Student: How does an antibody grip a mostly helical surface where greasy side chains sit among charged and polar ones? It has to cover the first kind without stranding the second. The target is a putative endonuclease.

Target sequence: MTRINVVPTTELTNKHLMAEYRELPRIFTEVKKKVINGISVNDLTQPEHYKMGQGHVMFFMSRCGWLIHRYVMLHDELIRRGYSLNDEMYTSIVNGVNDIPMEFMDWYEPTDSAMTINRARITDRLNN

Starting antibody Fv: VH: EVQLQESGAELMKPGASVKISCKATGYTSSGRNVEWIKQRPGHSLEWIGEINPRSGSTYYNEKVKGKVTFTADASSNTAYMQLSSLTSEDSAVYYCAREYRGYYYWGQGTTLTVSS VL: DIELTQSPATLSVTPGDSVSLSCRASQSAYSMLHWYQQKSHESPRLLIKYAVKRMSGIPSRFSGSGSGTDFTLSINSVETEDFGVYFCQQDYEKPFTFGGGTKLDIK

Predicted structure:
């Protein structure tokens, strides 16, 4: 299941950082499938706020403008930590959002409440 | 279609004040900042600062401290920049810019001429 | 502040030539480096976002590369409509800053 963190990338473990970086582009793929099937942003049943569990991915499907920004930040933090990443894949994903209709490309500003929810989940994962 | 329309060109005397407007149309507010940029003739672009029209929060480049004041009217989707105590160094084209759904839109620019 | 240094200041070429424009940051801007084109009496036009992302409607002869402190805008087979001034801009940290520009002229 795809999980998007909203805390700064520097707060993530190497494992969580790499996992989010690999998983985030799946949301772009799902949005493109919905577009092909004639689904508009108004047809989405989205939660009002960032949440874990059911609706987590759906919350982000209209917010691809923020998601691409997040993806770039994840990439840059992995490079800073010394990882070798696939430049062709990165470039393809970044350029591929040009195919997403503007109605799905909204911005999102993570709130303090969203970051609290996210940090609690991260802490829970580390204690198991 | 998203458009940013700035107010018309201004011819001003030193010591005066001027207020430049930036109205967005075709735009549904997302709470994104309005950016202000200065360009003197033959020079590069200089970022002046920004205002969040929803919260009123501002950030000013230290270089314009005390020269510039941003305000916004969310009901008319219009941002304003006031320049005070004008000098010849303030003669420039002033742009507003705003991100919307992944694209960055620029106003047409407002030419300010300050001459004695 | 992150200072952006562009080189060369002026580049004179014949249509059909391929060119590279350089932007160097005084400290890392990571991927938060963007390229603009400005023609005389016009607002800047965003060409490349995040160092590498070509914007919709921008011809494929334009491409961006680099990260950190060294960035390049490449134009393969320059056309007459490409002449003008090119600026790099960073928004990694405030104050946001622009490079001094590279003027692309007809030789």
């Amino acid at each position: 299941m795809t999980r998007i963190n909203v805390v700064p990338t520097t707060e993530l473990t190497n494992k969580h950082l790499m996992a989010e970086y690999r998983e985030l582009p799946r949301i772009f793929t799902e949005v493109k499938k919905k577009v092909i099937n004639g689904i508009s942003v108004n047809d989405l049943t989205q939660p009002e706020h960032y949440k874990m569990g059911q609706g987590h991915v759906m919350f982000f499907m209209s917010r691809c403008g923020w998601l691409i920004h997040r993806y770039v930040m994840l990439h840059d933090e992995l490079i800073r930590r010394g990882y070798s990443l696939n430049d062709e894949m990165y470039t393809s994903i970044v350029n591929g959002v040009n195919d997403i209709p503007m109605e799905f490309m909204d911005w999102y500003e993570p709130t303090d409440s969203a970051m609290t929810i996210n940090r609690a989940r991260i802490t829970d994962r580390l204690n198991n | 279609e998203v458009q940013l329309q700035e107010s018309g060109a201004e011819l001003m005397k030193p010591g005066a004040s001027v207020k430049i407007s930036c109205k967005a149309t075709g735009y549904t507010s997302s709470g994104r900042n309005v950016e202000w940029i200065k360009q003197r003739p033959g020079h590069s672009l200089e970022w002046i600062g920004e205002i969040n029209p929803r919260s009123g929060s501002t950030y000013y480049n230290e270089k314009v401290k005390g020269k510039v004041t941003f305000t916004a009217d969310a009901s008319s989707n219009t941002a304003y920049m006031q320049l005070s105590s004008l000098t010849s160094e303030d003669s420039a084209v002033y742009y507003c810019a705003r991100e919307y759904r992944g694209y960055y839109y620029w106003g047409q620019g407002t030419t300010l001429t300050v001459s004695s | 502040d992150i200072e952006l240094t562009q080189s060369p200041a002026t580049l004179s070429v014949t249509p059909g030539d391929s060119v590279s424009l350089s932007c160097r940051a005084s400290q890392s801007a990571y991927s938060m480096l963007h390229w603009y084109q400005q023609k005389s009496h016009e607002s800047p036009r965003l060409l490349i976002k995040y160092a590498v992302k070509r914007m919709s409607g921008i011809p494929s002869r334009f491409s961006g590369s680099g990260s950190g402190t060294d960035f390049t805008l490449s134009i393969n087979s320059v056309e007459t409509e490409d002449f003008g001034v090119y600026f790099c801009q960073q928004d990694y940290e405030k104050p946001f800053t622009f490079g001094g520009g590279t003027k692309l002229d007809i030789k």

Tutor: The structures and binding outcomes here are all computed predictions, not measurements. Numbering is sequential along each chain, with HC for heavy and LC for light.

At the start, LC Tyr30 lies against target Asp76 and Arg80, while LC Ser31 hydrogen-bonds to that aspartate. LC Met32 and Tyr50 together cover target His69, Val72 and Met73. LC Lys53 rests on target Val94 and Val97 and, like the LC Arg54 backbone, bonds to target Asn98. HC Arg101 and Tyr103 meet the target around Met102, and HC Arg32 touches target Trp107. This design is our first reference.

Student: Before I order valine in place of HC Arg32, asparagine in place of LC Ser31 and serine in place of LC Tyr50, does that hurt binding?

Tutor: No, the prediction is essentially neutral, and the reference stays. The antibody sits differently, though. HC Val32 loses target Trp107. LC Asn31 and Ser50 give up target Asp76, His69 and Val72 and bond to the backbone of target Ser84, with the serine also touching target Tyr83. The new contacts may offset the lost ones.

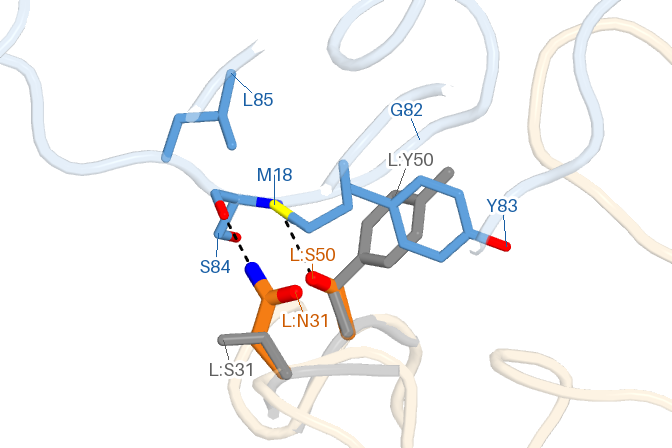
LC Tyr50 to serine and Ser31 to asparagine near target Tyr83 and Ser84, with the reference laid onto the new pose, old side chains gray, new ones orange and target residues blue. Here and below, any dashes link polar atoms that lie close in one sampled model; the text counts only contacts that most of the models share.

Student: With glycine in place of HC Tyr103 and arginine in place of both HC Tyr105 and LC Tyr50, would binding suffer?

Tutor: Yes, predicted binding suffers greatly. In CDR-H3, HC Tyr103 rests on target Met102, which HC Tyr105 only grazes, while LC Tyr50 in CDR-L2 covers target His69 and Val72. The mutant cannot be placed reliably, so lost aromatic packing is only a plausible explanation.

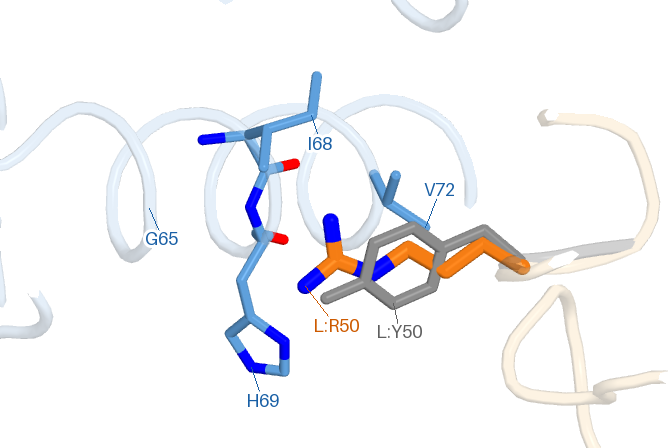
LC Tyr50 to arginine, overlaid on the reference pose near target Ile68, His69 and Val72.

Student: What is your verdict on valine in place of LC Tyr50, proline in place of LC Val52 and arginine in place of LC Ser56?

Tutor: Unfavourable; computed binding falls sharply. All lie in CDR-L2, where LC Val52 skims target Val94 and Asn95, and LC Ser56 skims target Asn98. The new contacts are uncertain, but valine lacks the tyrosine's reach, and proline might distort the loop.

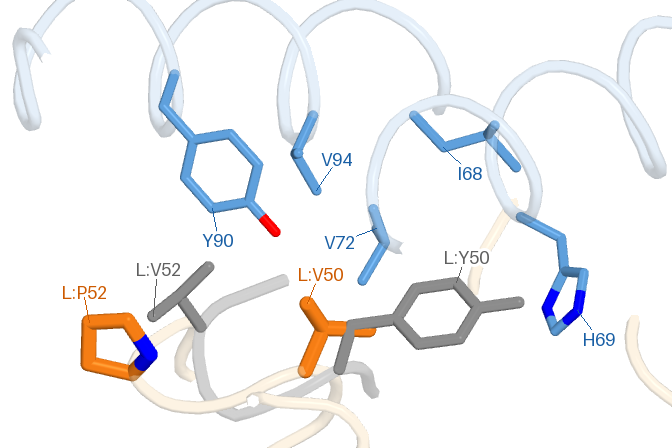
LC Tyr50 to valine and Val52 to proline, with target His69, Val72, Tyr90 and Val94.

Student: Good or bad for binding: threonine in place of LC Ser31, histidine in place of LC Tyr50 and tyrosine in place of LC Ser56?

Tutor: Very bad, by prediction. LC Ser31 in CDR-L1 bonds to target Asp76 through both backbone and side chain. Threonine keeps a hydroxyl and histidine keeps a ring, yet no dependable arrangement emerges, and the contacts cannot say which replacement is responsible.

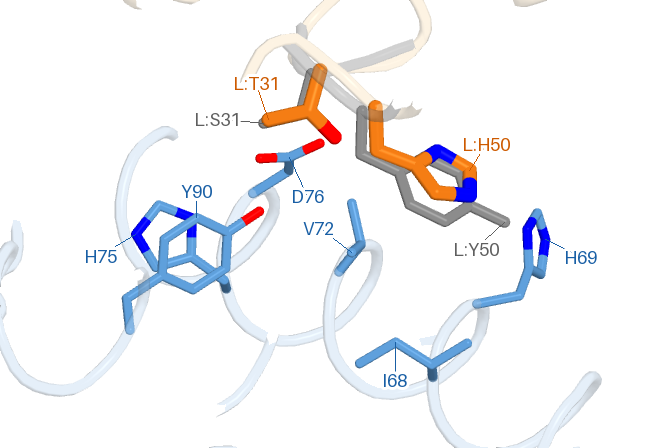
LC Tyr50 to histidine and Ser31 to threonine, overlaid on the reference pose near target His69, Val72 and Asp76.

Student: Choose beneficial, detrimental or neutral for serine in place of both LC Tyr50 and Lys53, with leucine in place of LC Arg54.

Tutor: Strongly detrimental in the model. The mutant's position is unresolved, but short serines would probably cover less of target Val72, Val94 and Val97. LC Arg54 bonds to target Asn98 through its backbone, which leucine could in principle also do.

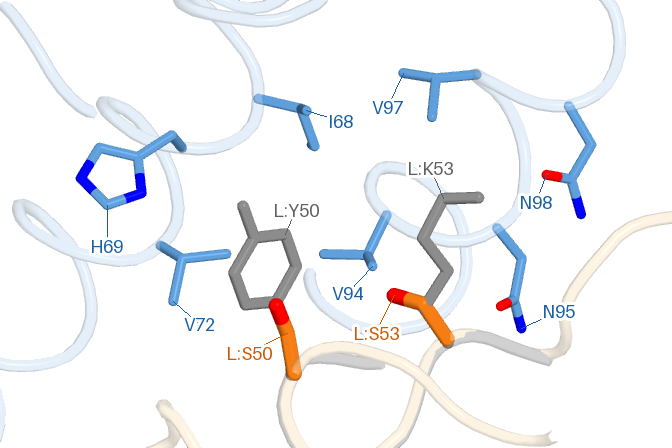
LC Lys53 and Tyr50 to serine, overlaid on the reference pose near target Val72, Val94, Val97 and Asn98.

Student: Will a mutant with tryptophan in place of HC Arg101, alanine in place of HC Gly102 and asparagine in place of HC Tyr105 bind worse?

Tutor: Yes, it is expected to bind worse. HC Arg101 lies along target Met102, Glu103 and Met105, while the other two hardly reach the target. A flexible, positive side chain may suit that partly acidic stretch better than a rigid ring, although the new geometry is uncertain.

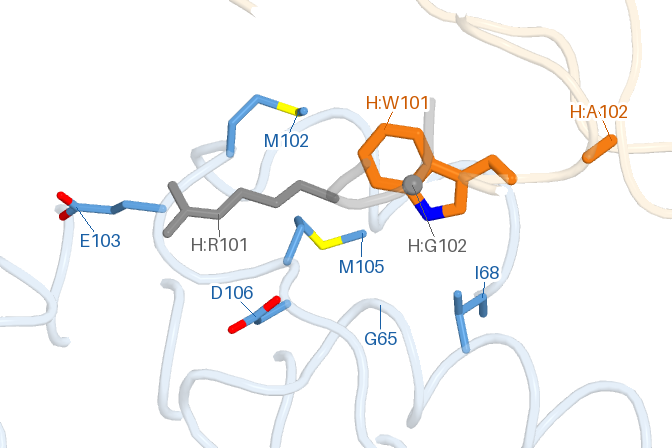
HC Arg101 to tryptophan and Gly102 to alanine, overlaid on the reference pose near target Met102, Glu103 and Met105.

Student: Before I order asparagine in place of LC Ser31, arginine in place of LC Tyr50 and tyrosine in place of LC Arg54, do they hurt?

Tutor: Yes, modelled binding suffers badly. Both the bonds to target Asp76 and the cover over target His69 and Val72 may be disturbed, but there is no trustworthy placement to confirm it.

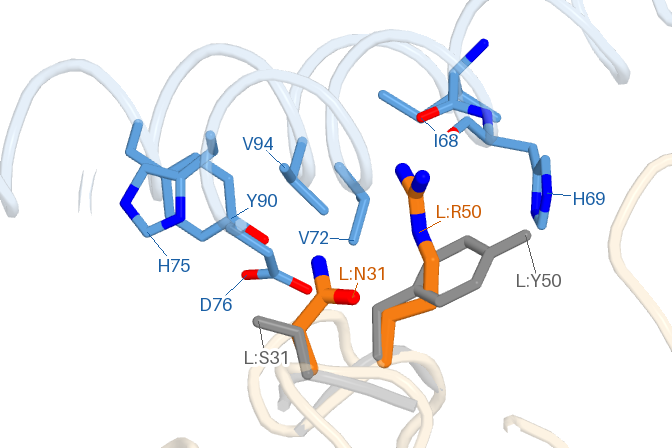
LC Tyr50 to arginine and Ser31 to asparagine, overlaid on the reference pose near target His69, Val72 and Asp76.

Student: If I put glycine in place of LC Ser31, asparagine in place of LC Tyr50 and lysine in place of LC Arg54, would binding suffer?

Tutor: Yes, a large loss is predicted, with no settled orientation. Lysine preserves the charge, but glycine removes the hydroxyl facing target Asp76, and asparagine removes the ring on target Val72. Either could matter.

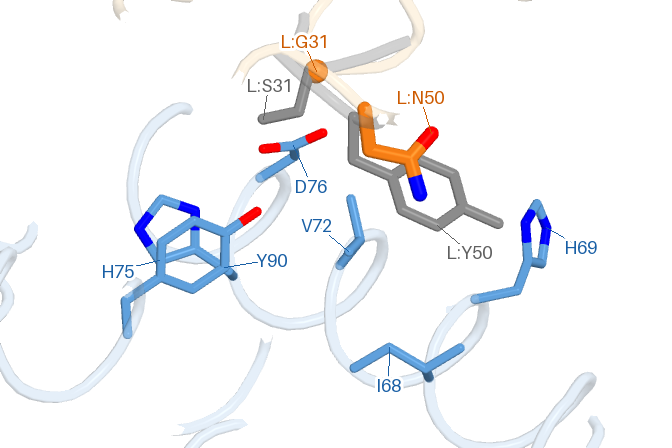
LC Tyr50 to asparagine and Ser31 to glycine, overlaid on the reference pose near target His69, Val72 and Asp76.

Student: Your verdict on tyrosine in place of HC Arg101, phenylalanine in place of HC Tyr103 and asparagine in place of LC Tyr50?

Tutor: Unfavourable; expected binding drops steeply. This alters the residues on target Met102 along with the ring on target His69 and Val72. Perhaps both patches weaken, though the mutant's contacts remain unclear.

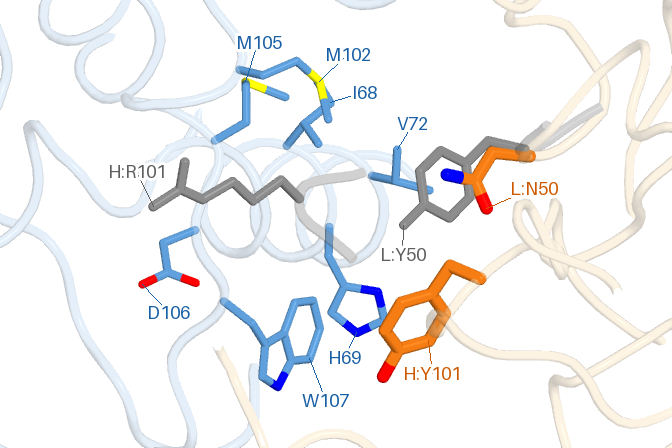
HC Arg101 to tyrosine and LC Tyr50 to asparagine, overlaid on the reference pose near target His69, Val72, Met102 and Met105.

Student: Good or bad: leucine in place of HC Arg32, tyrosine in place of LC Val52 and isoleucine in place of LC Met55?

Tutor: Very bad, as computed. Leucine may lose the contact that HC Arg32 makes from CDR-H1 to target Trp107, and tyrosine may be too bulky beside target Val94. LC Met55 has no consistent contact to lose. Without a reliable structure, these are guesses.

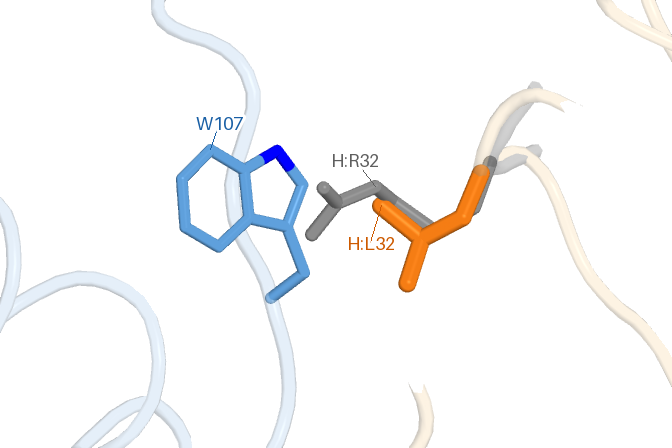
HC Arg32 to leucine, overlaid on the reference pose beside target Trp107.

Student: Beneficial, detrimental or neutral: isoleucine in place of LC Val52?

Tutor: Beneficial, with a large predicted gain. Where valine only brushes target Val94 and Asn95, isoleucine settles against target Tyr90, Thr91 and Val94. As the sole replacement it earns the credit, probably because its extra carbon reaches nonpolar surface that valine misses. This mutant becomes the reference.

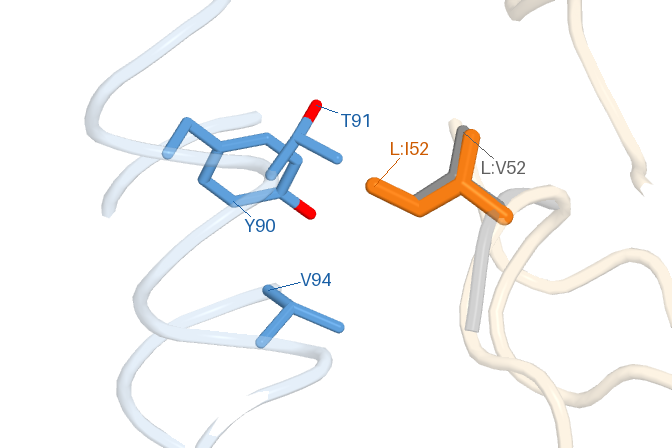
LC Val52 to isoleucine, with target Tyr90, Thr91 and Val94.

Student: On that reference, is asparagine in place of LC Ser31 going to make binding worse?

Tutor: Yes, far worse in the prediction. Asparagine loses the bonds to target Asp76 and touches target Val94 as the antibody shifts. HC Arg32 gains a salt bridge to target Asp106 and a bond to the backbone of target Trp107, a residue HC Glu99 now touches. However, HC Arg101 leaves target Met102 and Met105, and LC Tyr50 leaves target Val72. The small serine seems to keep the wider interface aligned.

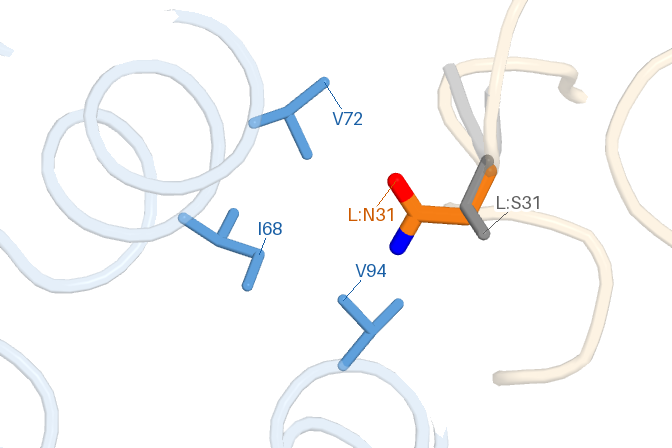
LC Ser31 to asparagine near target Ile68, Val72 and Val94, with the reference laid onto the new pose.

Student: Before I order lysine in place of HC Arg32, valine in place of HC Tyr103 and glycine in place of LC Ser31, will they hurt?

Tutor: Yes, predicted binding is much weaker. The original residues meet target Trp107, Met102 and Asp76, respectively, and their successors cannot be placed with confidence. The missing serine hydroxyl is one suspect.

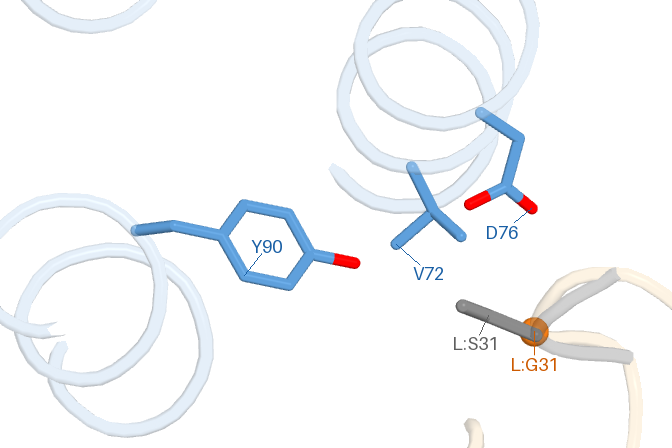
LC Ser31 to glycine, overlaid on the reference pose near target Val72, Asp76 and Tyr90.

Student: With glutamine in place of HC Tyr103, phenylalanine in place of LC Met32 and leucine in place of LC Lys53, would binding suffer?

Tutor: No, modelled binding improves, making this the reference. HC Gln103 still touches target Met102. In CDR-L1, LC Met32 reaches only target Val72 in the outgoing reference, whereas phenylalanine spans target His69, Val72 and Met73. LC Leu53 gives up the bond to target Asn98, keeps target Val94 and Val97, and adds target Asn95, to which the LC Ile52 backbone now bonds. Broader nonpolar packing may explain the gain, but no single replacement can claim it.

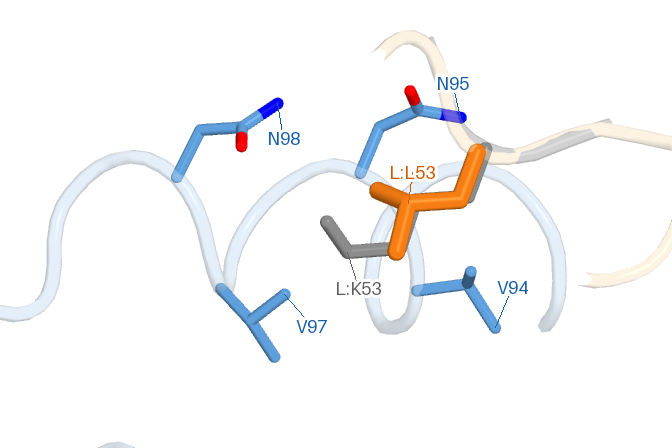
LC Lys53 to leucine, with target Val94, Asn95, Val97 and Asn98.

Student: Which design is best overall?

Tutor: That one, carrying HC Gln103 and LC Phe32, Ile52 and Leu53. Its interface is confidently modelled, and its predicted binding is far better than at the start.

Final sequence: VH: EVQLQESGAELMKPGASVKISCKATGYTSSGRNVEWIKQRPGHSLEWIGEINPRSGSTYYNEKVKGKVTFTADASSNTAYMQLSSLTSEDSAVYYCAREYRGQYYWGQGTTLTVSS VL: DIELTQSPATLSVTPGDSVSLSCRASQSAYSFLHWYQQKSHESPRLLIKYAILRMSGIPSRFSGSGSGTDFTLSINSVETEDFGVYFCQQDYEKPFTFGGGTKLDIK

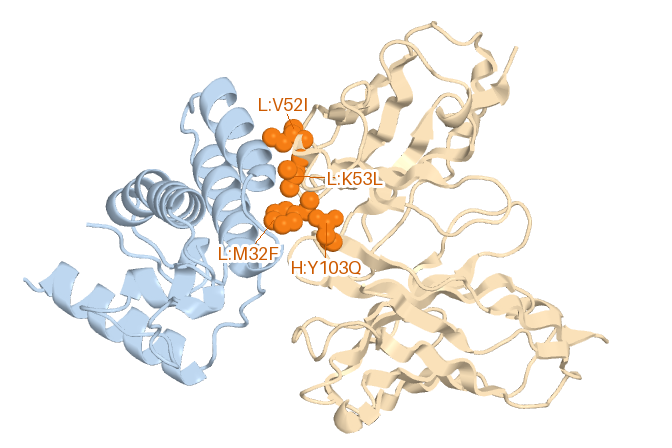
The final complex, with the target pale blue, the binder pale orange and side chains that differ from the start as orange spheres.

Student: So what does this target want?

Tutor: The predictions favour nonpolar cover on its helices, most clearly LC Ile52 against target Tyr90, Thr91 and Val94. LC Phe32 and Leu53 are favoured as a set with HC Gln103. Keep the small hydroxyl side chain of LC Ser31 at target Asp76, and the CDR-L2 backbone bonds to target Asn95 and Asn98.

With less certainty, since none changes alone, keep LC Tyr50 over target His69 and Val72, HC Arg32 on target Trp107, and HC Arg101, which lies across target Met102 and Met105 and forms a salt bridge with target Asp106 in the final design. Avoid asparagine at LC position 31, and be wary of proline or tyrosine at LC position 52. Be wary too of replacing LC Tyr50: every mutant lacking it is predicted either to bind far worse or to sit differently for no gain.